# Redesigning a minibinder against a DUF6362 domain protein, one step at a time

Target, the DUF6362 domain-containing protein from Acetobacteraceae (possibly one domain of it): MTRSPALTTAILPNPAIRPPMTEGYEIDADYVVYRLEEAGATLMALPGTGWSTRLRTSSLEIVRTALEAYGWGEARIRPPVPSADKITRMDEAMGWIPLIPLDRYILRRVVGARSLVHPITDRHLFPWRRLGKALGADHKAIQRWHTQGIGIIVAALKAPV

Starting binder, a 91-residue minibinder: QDIEDLSAEEAPQTFVDMLRNFRDNLPSMTKEQAEKNASRIIDFFLRMFGLGLDALAGVLAEMFTREGARLFFEVMEIVNALDDADDDDDQ

Predicted structure:
């Protein structure tokens, strides 16, 4: 039986809380982490976020500046500009972080930070020990908080609409 | 809580100012001072995830101006180099 189109589009009252685009994968912790890291890499590759008419020309300068600062200079390979599909997937996955309740604030910080990944090298922008120093906690605690936050997201995504 | 006082409208410029001050004062900092300032910068940035996507979007928009993006990447390269740590504990 095919899923009703009305069920996929009309039943979601909050656009930030909608089922992920299915790709045949189970919705589990590994999938959520994969999508969040994909979103973080897409975000870091964007030519300009918060774009305005005045920033349109500056968007090209912003991309050049990021390339120069991050080691993406003229003699180096540039990150690909994300496709519209990648941007749509990014918007969906970034909307999952608010599924973590605001009173679980530390989990939001850790999950959000760990999603930021360099789009070429795949290295995390924030190593676990760096987050530990910044948050005043042992890095094993940071890893546990990450697991807890991901678990909350998974549970929310699997809940009936 | 102190996090509730941080406005989404003020956070992006405050973050850029912190990055600029770090870069400009780095040559006169000891390693200990640089570590302390780096931790404060990262803690401030992480607070924006707790405030929600609107605050994060504002910070990223400022970070992707010419100065903001360059500052952010420069600072993060320096910060990650300070303690020689990597993600080997992710195993």
């Amino acid at each position: 039986m095919t899923r009703s189109p009305a069920l996929t589009t009309a039943i979601l009252p909050n656009p930030a809380i909608r089922p992920p685009m299915t790709e045949g994968y189970e919705i589990d912790a590994d999938y959520v982490v994969y999508r969040l890291e994909e979103a973080g890499a897409t975000l870091m590759a964007l030519p300009g976020t918060g774009w305005s008419t005045r920033l349109r020309t500056s968007s090209l300068e912003i991309v050049r500046t990021a390339l120069e600062a991050y080691g993406w200079g003229e003699a180096r390979i540039r990150p690909p500009v994300p496709s519209a599909d990648k941007i749509t997937r990014m918007d969906e996955a970034m909307g999952w972080i608010p599924l973590i309740p605001l009173d679980r604030y530390i989990l939001r910080r850790v999950v959000g930070a760990r999603s930021l990944v360099h789009p070429i090298t795949d290295r995390h922008l924030f190593p676990w020990r760096r987050l530990g120093k910044a948050l005043g906690a042992d890095h094993k605690a940071i890893q546990r908080w990450h697991t807890q936050g991901i678990g909350i997201i998974v549970a929310a995504l699997k809940a009936p609409v | 809580q102190d996090i509730e006082d941080l406005s989404a409208e003020e956070a992006p410029q405050t973050f850029v100012d912190m990055l600029r001050n770090f870069r400009d004062n780095l040559p006169s900092m000891t390693k200990e001072q640089a570590e302390k300032n780096a931790s404060r910068i990262i803690d401030f940035f992480l607070r924006m995830f707790g405030l929600g996507l609107d605050a994060l979007a504002g910070v990223l928009a400022e970070m992707f101006t010419r100065e903001g993006a360059r500052l952010f990447f420069e600072v993060m390269e320096i910060v990650n180099a300070l303690d020689d740590a990597d993600d080997d504990d992710d195993q």

Everything said here about structure or binding comes from computation, not from an experiment.

## Step 1: F49M + F73V + M76L

F49 lies near the end of the binder's helix 2, while F73 and M76 sit one turn apart on helix 4. The model finds no dependable placement for the starting binder, so none of the three has a known partner on the target. All three mutations keep the side chains greasy but change their shape.

Predicted affinity is essentially unchanged, and the incumbent stays. The variant has no dependable placement either, so there are no contacts to explain the tie.

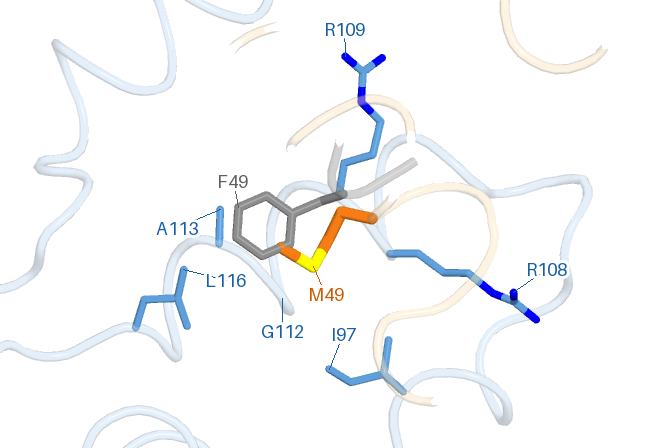
Close-up of F49M, with the old side chain in gray, the new one in orange and target residues I97, R108, R109, G112, A113 and L116 in blue. The close-ups each come from a single predicted structure, whose polar contacts are dashed; a bond that most other predictions lack is treated as absent in the text.

## Step 2: T30S + S39V + R66P

T30 is in the loop before helix 2, S39 is within that helix, and R66 is at the start of helix 4. Their contacts are still unknown. S39V trades a small polar side chain for a greasy one, and R66P removes a positive charge and brings in rigid proline.

This trio is a poorer predicted binder, so the incumbent is kept. With no trustworthy pose before or after, the loss can't be pinned on any one mutation.

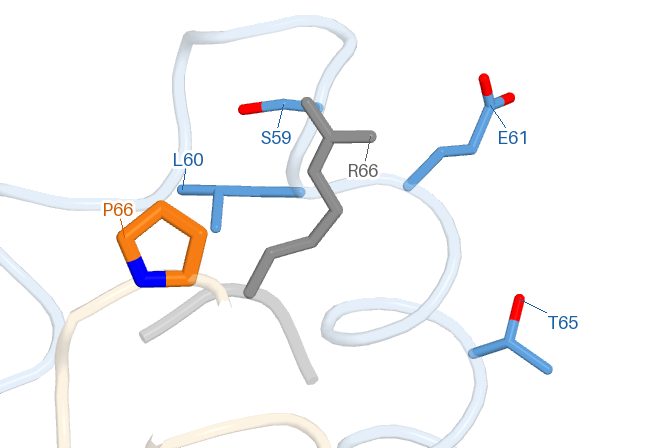
Close-up of R66P, with target residues S59, L60, E61 and T65.

## Step 3: I3M + F49Y + D83E

I3 is in the loop at the front of the binder, F49 is back on helix 2, and D83 is in the loop after helix 4. F49Y adds a hydroxyl to the ring, and D83E keeps the negative charge on a longer side chain. The old contacts remain unknown.

The model rates the variant less likely to bind, and the incumbent stands. Again there is no reliable pose to show why.

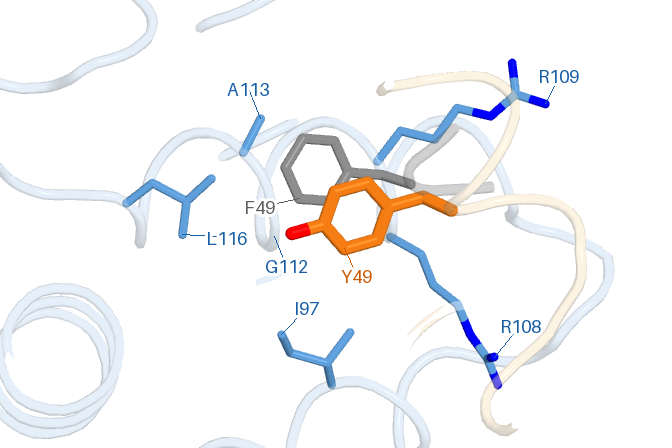
Close-up of F49Y, with target residues I97, R108, R109, G112, A113 and L116.

## Step 4: E35D + R47E + F73M

E35 and R47 are on helix 2, F73 on helix 4. E35D shortens an acid, R47E reverses a charge, and F73M swaps an aromatic ring for a flexible chain. None of the old residues has a contact that can be trusted.

The prediction barely moves, so nothing is carried forward. Without a dependable pose, even the charge reversal at 47 can't be interpreted.

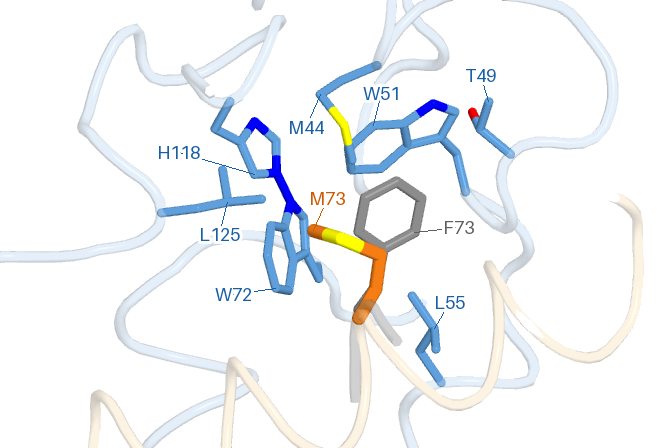
Close-up of F73M, the old binder laid onto the new pose, with target residues M44, T49, W51, L55, W72, H118 and L125.

## Step 5: F49Y + T65Y + F72W

F49Y returns in new company. T65 is in the short loop between helices 3 and 4, and F72 is on helix 4. All three positions now carry large aromatic side chains, and the starting contacts are still unresolved.

These mutations are predicted to diminish binding, and the incumbent remains the starting design. No reliable contacts emerge, so the blame can't be divided among the three.

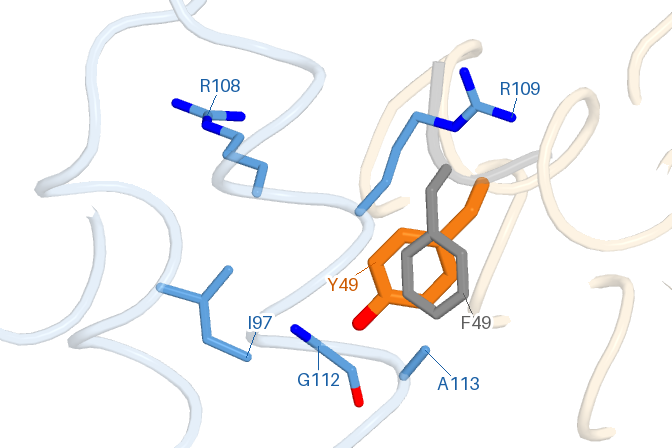
Close-up of F49Y, the old binder laid onto the new pose, with target residues I97, R108, R109, G112 and A113.

## Step 6: V79I

This is a single mutation near the end of helix 4. It adds one carbon to a greasy side chain whose partner, if any, is unknown.

Predicted affinity is higher, and V79I joins the incumbent. The model now places the binder with confidence: I79 lies against the target's R130, and its backbone hydrogen-bonds to the same residue. The likely reason is that isoleucine's extra bulk fills the contact better than valine does.

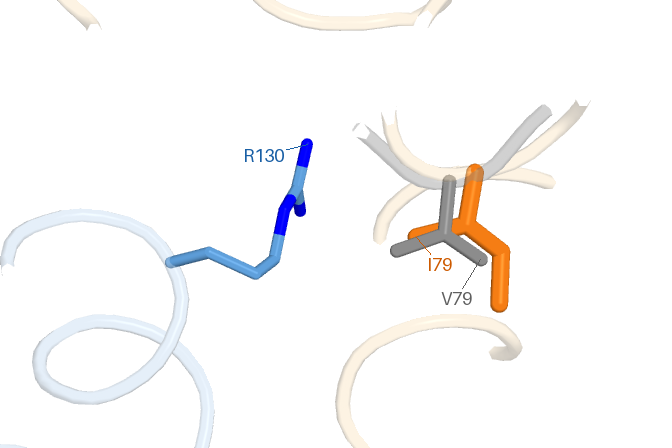
Close-up of V79I, the old binder laid onto the new pose, with target residue R130.

## Step 7: S39V + R66P + A69G + F73L

S39 on helix 2 only grazes the target's K133 and A134. On helix 4, F73 rests against M44, while R66 and A69 have no lasting contact with the target.

The foursome is a better predicted binder, and all four mutations are carried forward. L73 now meets M44, P119 and L125, and the unchanged F72 gains F126. The binder's D43 loses its salt bridge with R109 as the pose shifts. Leucine's compact, greasy shape may suit this pocket, but the gain belongs to the group. S39V and R66P also appeared in the losing set of step 2.

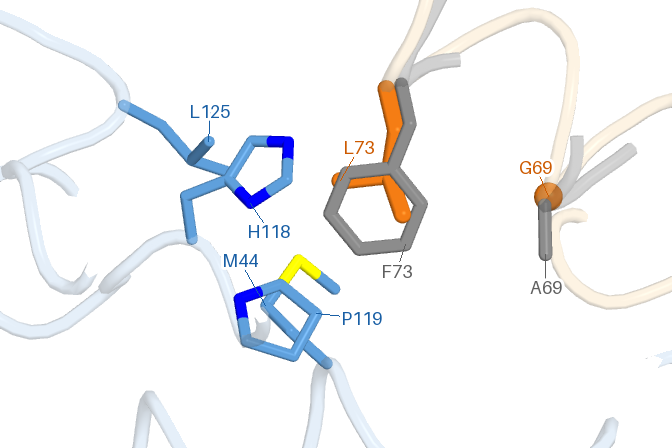
Close-up of F73L and A69G, the old binder laid onto the new pose, with target residues M44, H118, P119 and L125.

## Step 8: F64H

F64, at the end of helix 3, nestles against the target's L43, M44 and T49. Histidine is also a ring, but a smaller and more polar one.

The model sees a loss, and F64 is retained. H64 hydrogen-bonds to the backbone of L43 and touches L46 and T49, but contact with M44 is gone, and L73 no longer reaches L125. The binder's D90 picks up contacts with P127 and W128, which evidently do not compensate. A greasy surface probably favors phenylalanine here.

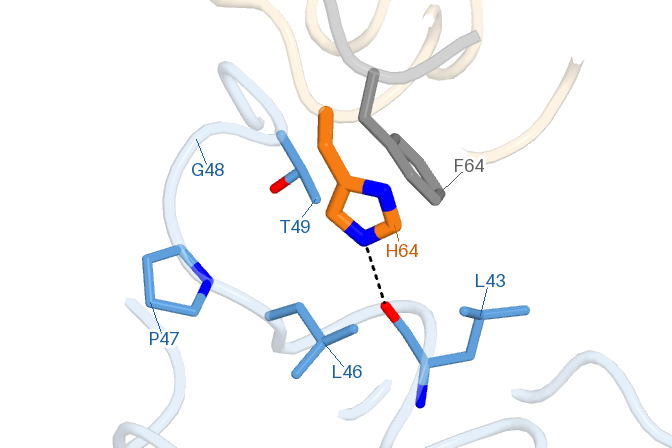
Close-up of F64H, the old binder laid onto the new pose, with target residues L43, L46, P47, G48 and T49.

## Step 9: I79E

Position 79 is tested alone again. I79 lies against the target's R130 and hydrogen-bonds to it through its backbone. Glutamate brings a negative charge close to that positive one.

Predicted binding falls sharply, and I79 stays. The confident pose disappears. The opposite charge does not rescue the design, which suggests that greasy contact matters more at this spot.

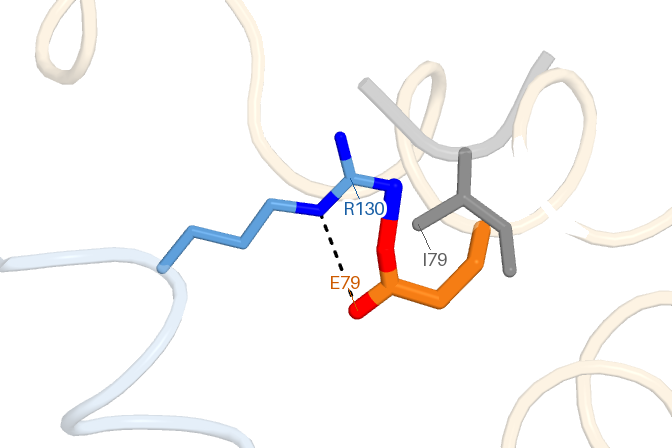
Close-up of I79E, with target residue R130.

## Step 10: L56M + F72W + D83R

L56 on helix 3 has no lasting contact with the target. F72 on helix 4 sits among M44, L125 and F126, and D83 forms salt bridges with R130 and K133.

The variant is a far poorer predicted binder, so the incumbent is unchanged. No dependable pose survives. D83R is a plausible culprit, since it sets a positive charge before two others, but F72W changed at the same time.

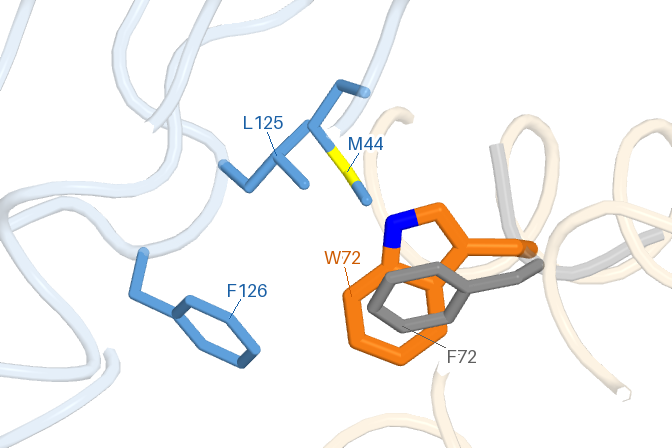
Close-up of F72W, the variant laid onto the earlier design's pose, with target residues M44, L125 and F126.

## Step 11: E62L + M63L + R70A

E62 and M63 are on helix 3, and R70 is near the start of helix 4. None of them has a lasting contact with the target.

Together they are predicted to boost binding, and all three are kept. L63 now rests against the target's L43. A70 touches G50 and pairs backbone to backbone with T49, while L62 still meets nothing. Losing arginine's length may let the chain come closer at 70, though the three effects aren't separated.

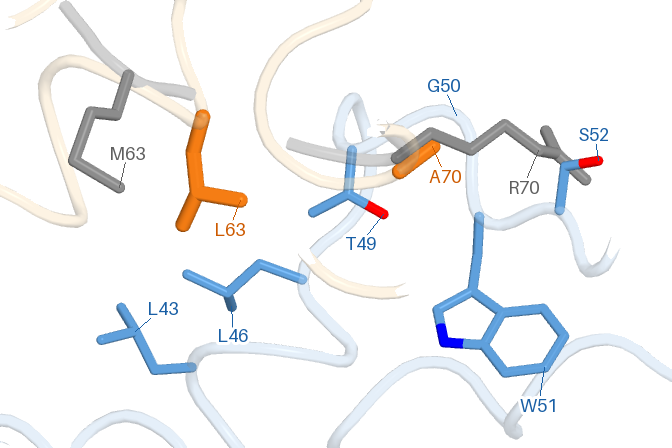
Close-up of R70A and M63L, the old binder laid onto the new pose, with target residues L43, L46, T49, G50, W51 and S52.

## Step 12: L73M + I78L + A81L

All three sit on helix 4. L73 is buried among the target's M44, W51, P119 and L125, while I78 and A81 have no steady partner.

The model predicts a large loss, and none is adopted. L78 and L81 both find W72, but M73 keeps only a light touch on M44 and H118. The pose shifts, and both I79's contacts with R130 and E35's salt bridge to it vanish. The added bulk at 81 may help push the helix out of place.

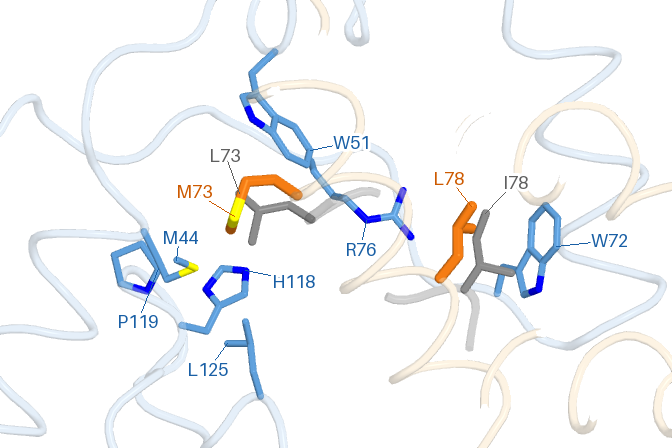
Close-up of L73M and I78L, with target residues M44, W51, W72, R76, H118, P119 and L125.

## Step 13: L63Y + N80I + D90Q

L63 leans on the target's L43. N80, late in helix 4, hydrogen-bonds through its side chain to the backbone of L125 and touches P127. D90, in the tail, forms a salt bridge with R129.

Predicted affinity is much lower, and the incumbent holds. The pose is no longer dependable. Isoleucine can't replace asparagine's side-chain hydrogen bond, and glutamine lacks aspartate's charge; either could contribute.

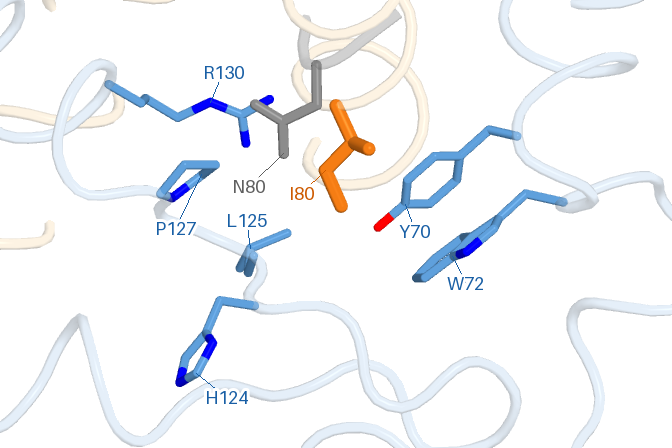
Close-up of N80I, with target residues Y70, W72, H124, L125, P127 and R130.

## Step 14: F49H + E77Q + I78K + N80D

F49 lies against the target's R109. E77 touches W72 and hydrogen-bonds to H118, N80 holds the backbone of L125 and meets P127, and I78 is free of lasting contact.

This set is much less likely to bind, by the model, and is dropped. No confident pose remains. I78K adds a positive charge to a binder facing many basic residues, a possible factor among four that can't be told apart.

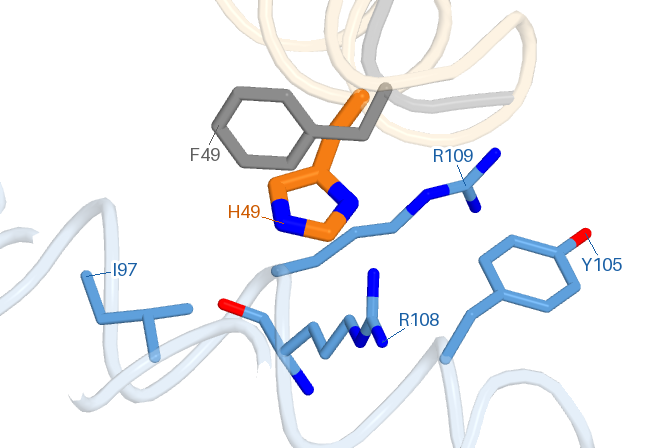
Close-up of F49H, the variant laid onto the earlier design's pose, with target residues I97, Y105, R108 and R109.

## Step 15: L73M + M76K + E77F

L73 fills its greasy site by M44, W51, P119 and L125. M76 rests on the target's F126, and E77 reaches W72 and H118.

A steep predicted loss follows, and all three old residues stay. The reliable pose is gone. M76K probably hurts by placing a charge where a greasy side chain met an aromatic ring, but its share is unknown.

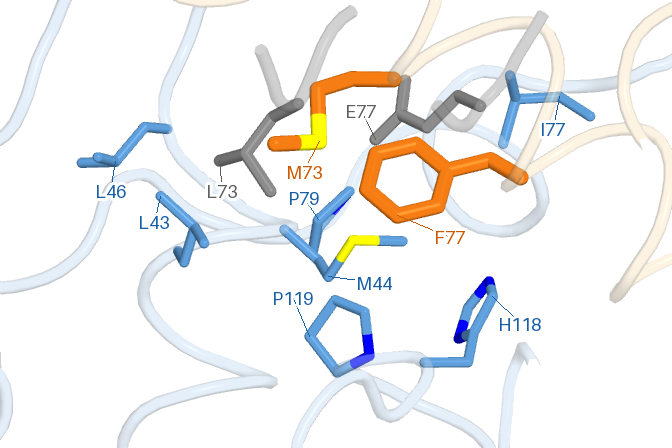
Close-up of L73M and E77F, with target residues L43, M44, L46, I77, P79, H118 and P119.

## Step 16: L26M + E74D + N80F

L26 on helix 1 and E74 on helix 4 have no lasting contact with the target. N80 still hydrogen-bonds to the backbone of L125 and touches P127.

The variant is a drastically worse predicted binder, and the incumbent is untouched. The pose is lost. N80F is the natural suspect, because phenylalanine is bulkier and its side chain can't form that hydrogen bond.

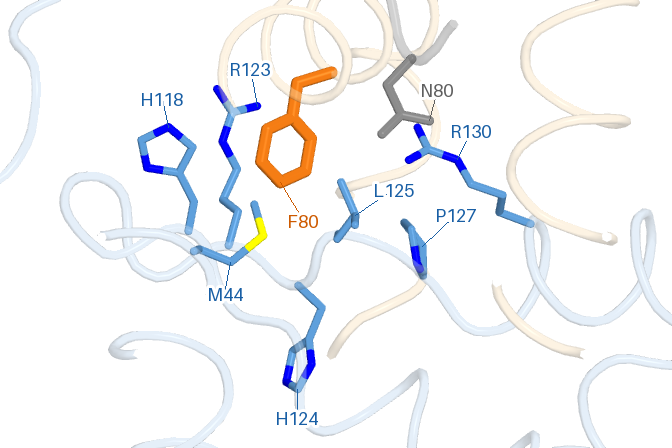
Close-up of N80F, with target residues M44, H118, R123, H124, L125, P127 and R130.

## Step 17: F72L + D83E + D90E

F72 is surrounded by the target's M44, L116, L125 and F126. D83 bridges to R130 and K133, and D90 to R129. The mutations preserve greasiness at 72 and charge at 83 and 90, changing mainly size and shape.

Even so, predicted binding drops heavily, and nothing is carried forward. With no dependable pose, the contacts don't say which swap matters. Leucine's lack of a ring at 72 is one possibility.

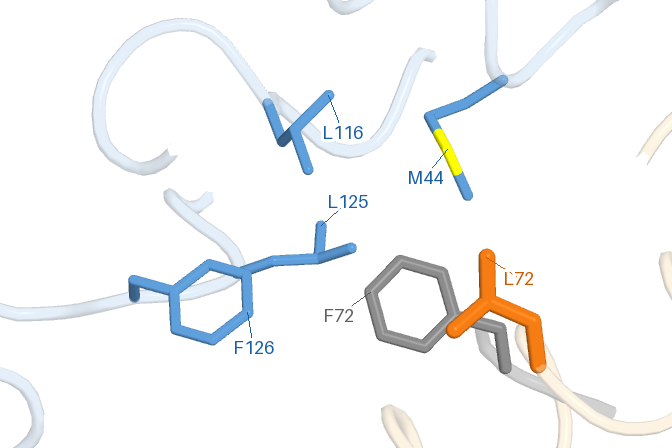
Close-up of F72L, with target residues M44, L116, L125 and F126.

## Step 18: G50D + G52P + M76I

G50, at the end of helix 2, just brushes the target's R109. G52, in the next loop, has no lasting contact, and M76 rests on F126.

The trio earns a predicted gain, and all three mutations enter the incumbent. D50 forms a salt bridge with R109, a natural match of opposite charges, and I76 meets L125 as well as F126. Elsewhere, E35 adds a salt bridge to K133 and F49 gains contacts with R108 and A113, while L46 gives up a backbone hydrogen bond to R109. The separate contributions remain unknown.

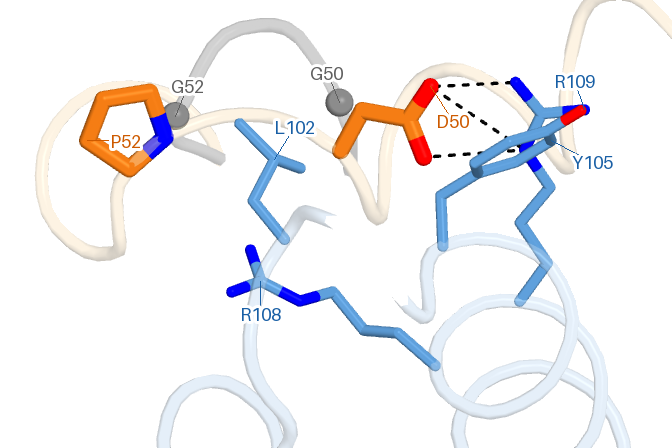
Close-up of G50D and G52P, the old binder laid onto the new pose, with target residues L102, Y105, R108 and R109.

## The overall best

The last incumbent is the best of the series, a far better predicted binder than the start. It carries V79I, S39V, R66P, A69G, F73L, E62L, M63L, R70A, G50D, G52P and M76I.

Final binder: QDIEDLSAEEAPQTFVDMLRNFRDNLPSMTKEQAEKNAVRIIDFFLRMFDLPLDALAGVLALLFTPEGGALFLEVIEIINALDDADDDDDQ

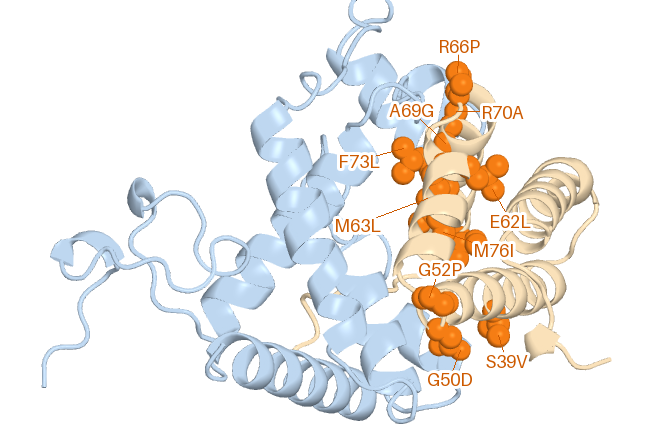
The whole final complex, with the target in pale blue, the binder in pale orange and the side chains that differ from the start as orange spheres.

## What this target wants from a binder

The predictions favor a greasy core ringed by acids. On helix 4, F72, L73, I76 and I79 meet a surface that includes the target's M44, W51, L125, F126 and R130. Position 79 has the clearest evidence: isoleucine beats valine and glutamate in single swaps. F64 also beats histidine alone. Leucine is favored at 73 and phenylalanine at 72, but their alternatives were always tested in groups. F49 likewise looks best left as phenylalanine, with the same doubt.

Around that core, the target offers many arginines and lysines. Acids suit them: E35 and D83 face R130 and K133, D50 faces R109, and D87 faces R114. Aspartate seems preferable to glutamate at 83, though never in isolation.

N80 wants a side chain that can hydrogen-bond to the backbone of L125. Isoleucine, aspartate and phenylalanine all appeared there in losing groups. At 70, a small residue is favored, next to T49 and G50.

The things to avoid are a charge within the greasy core, added positive charge facing the basic surface, and bulk that might shift helix 4. One open question is the binder's R47, which still sits near the target's R109 with like charge. Its reversal was tried only before there was a dependable pose, so it remains a reasonable position to revisit.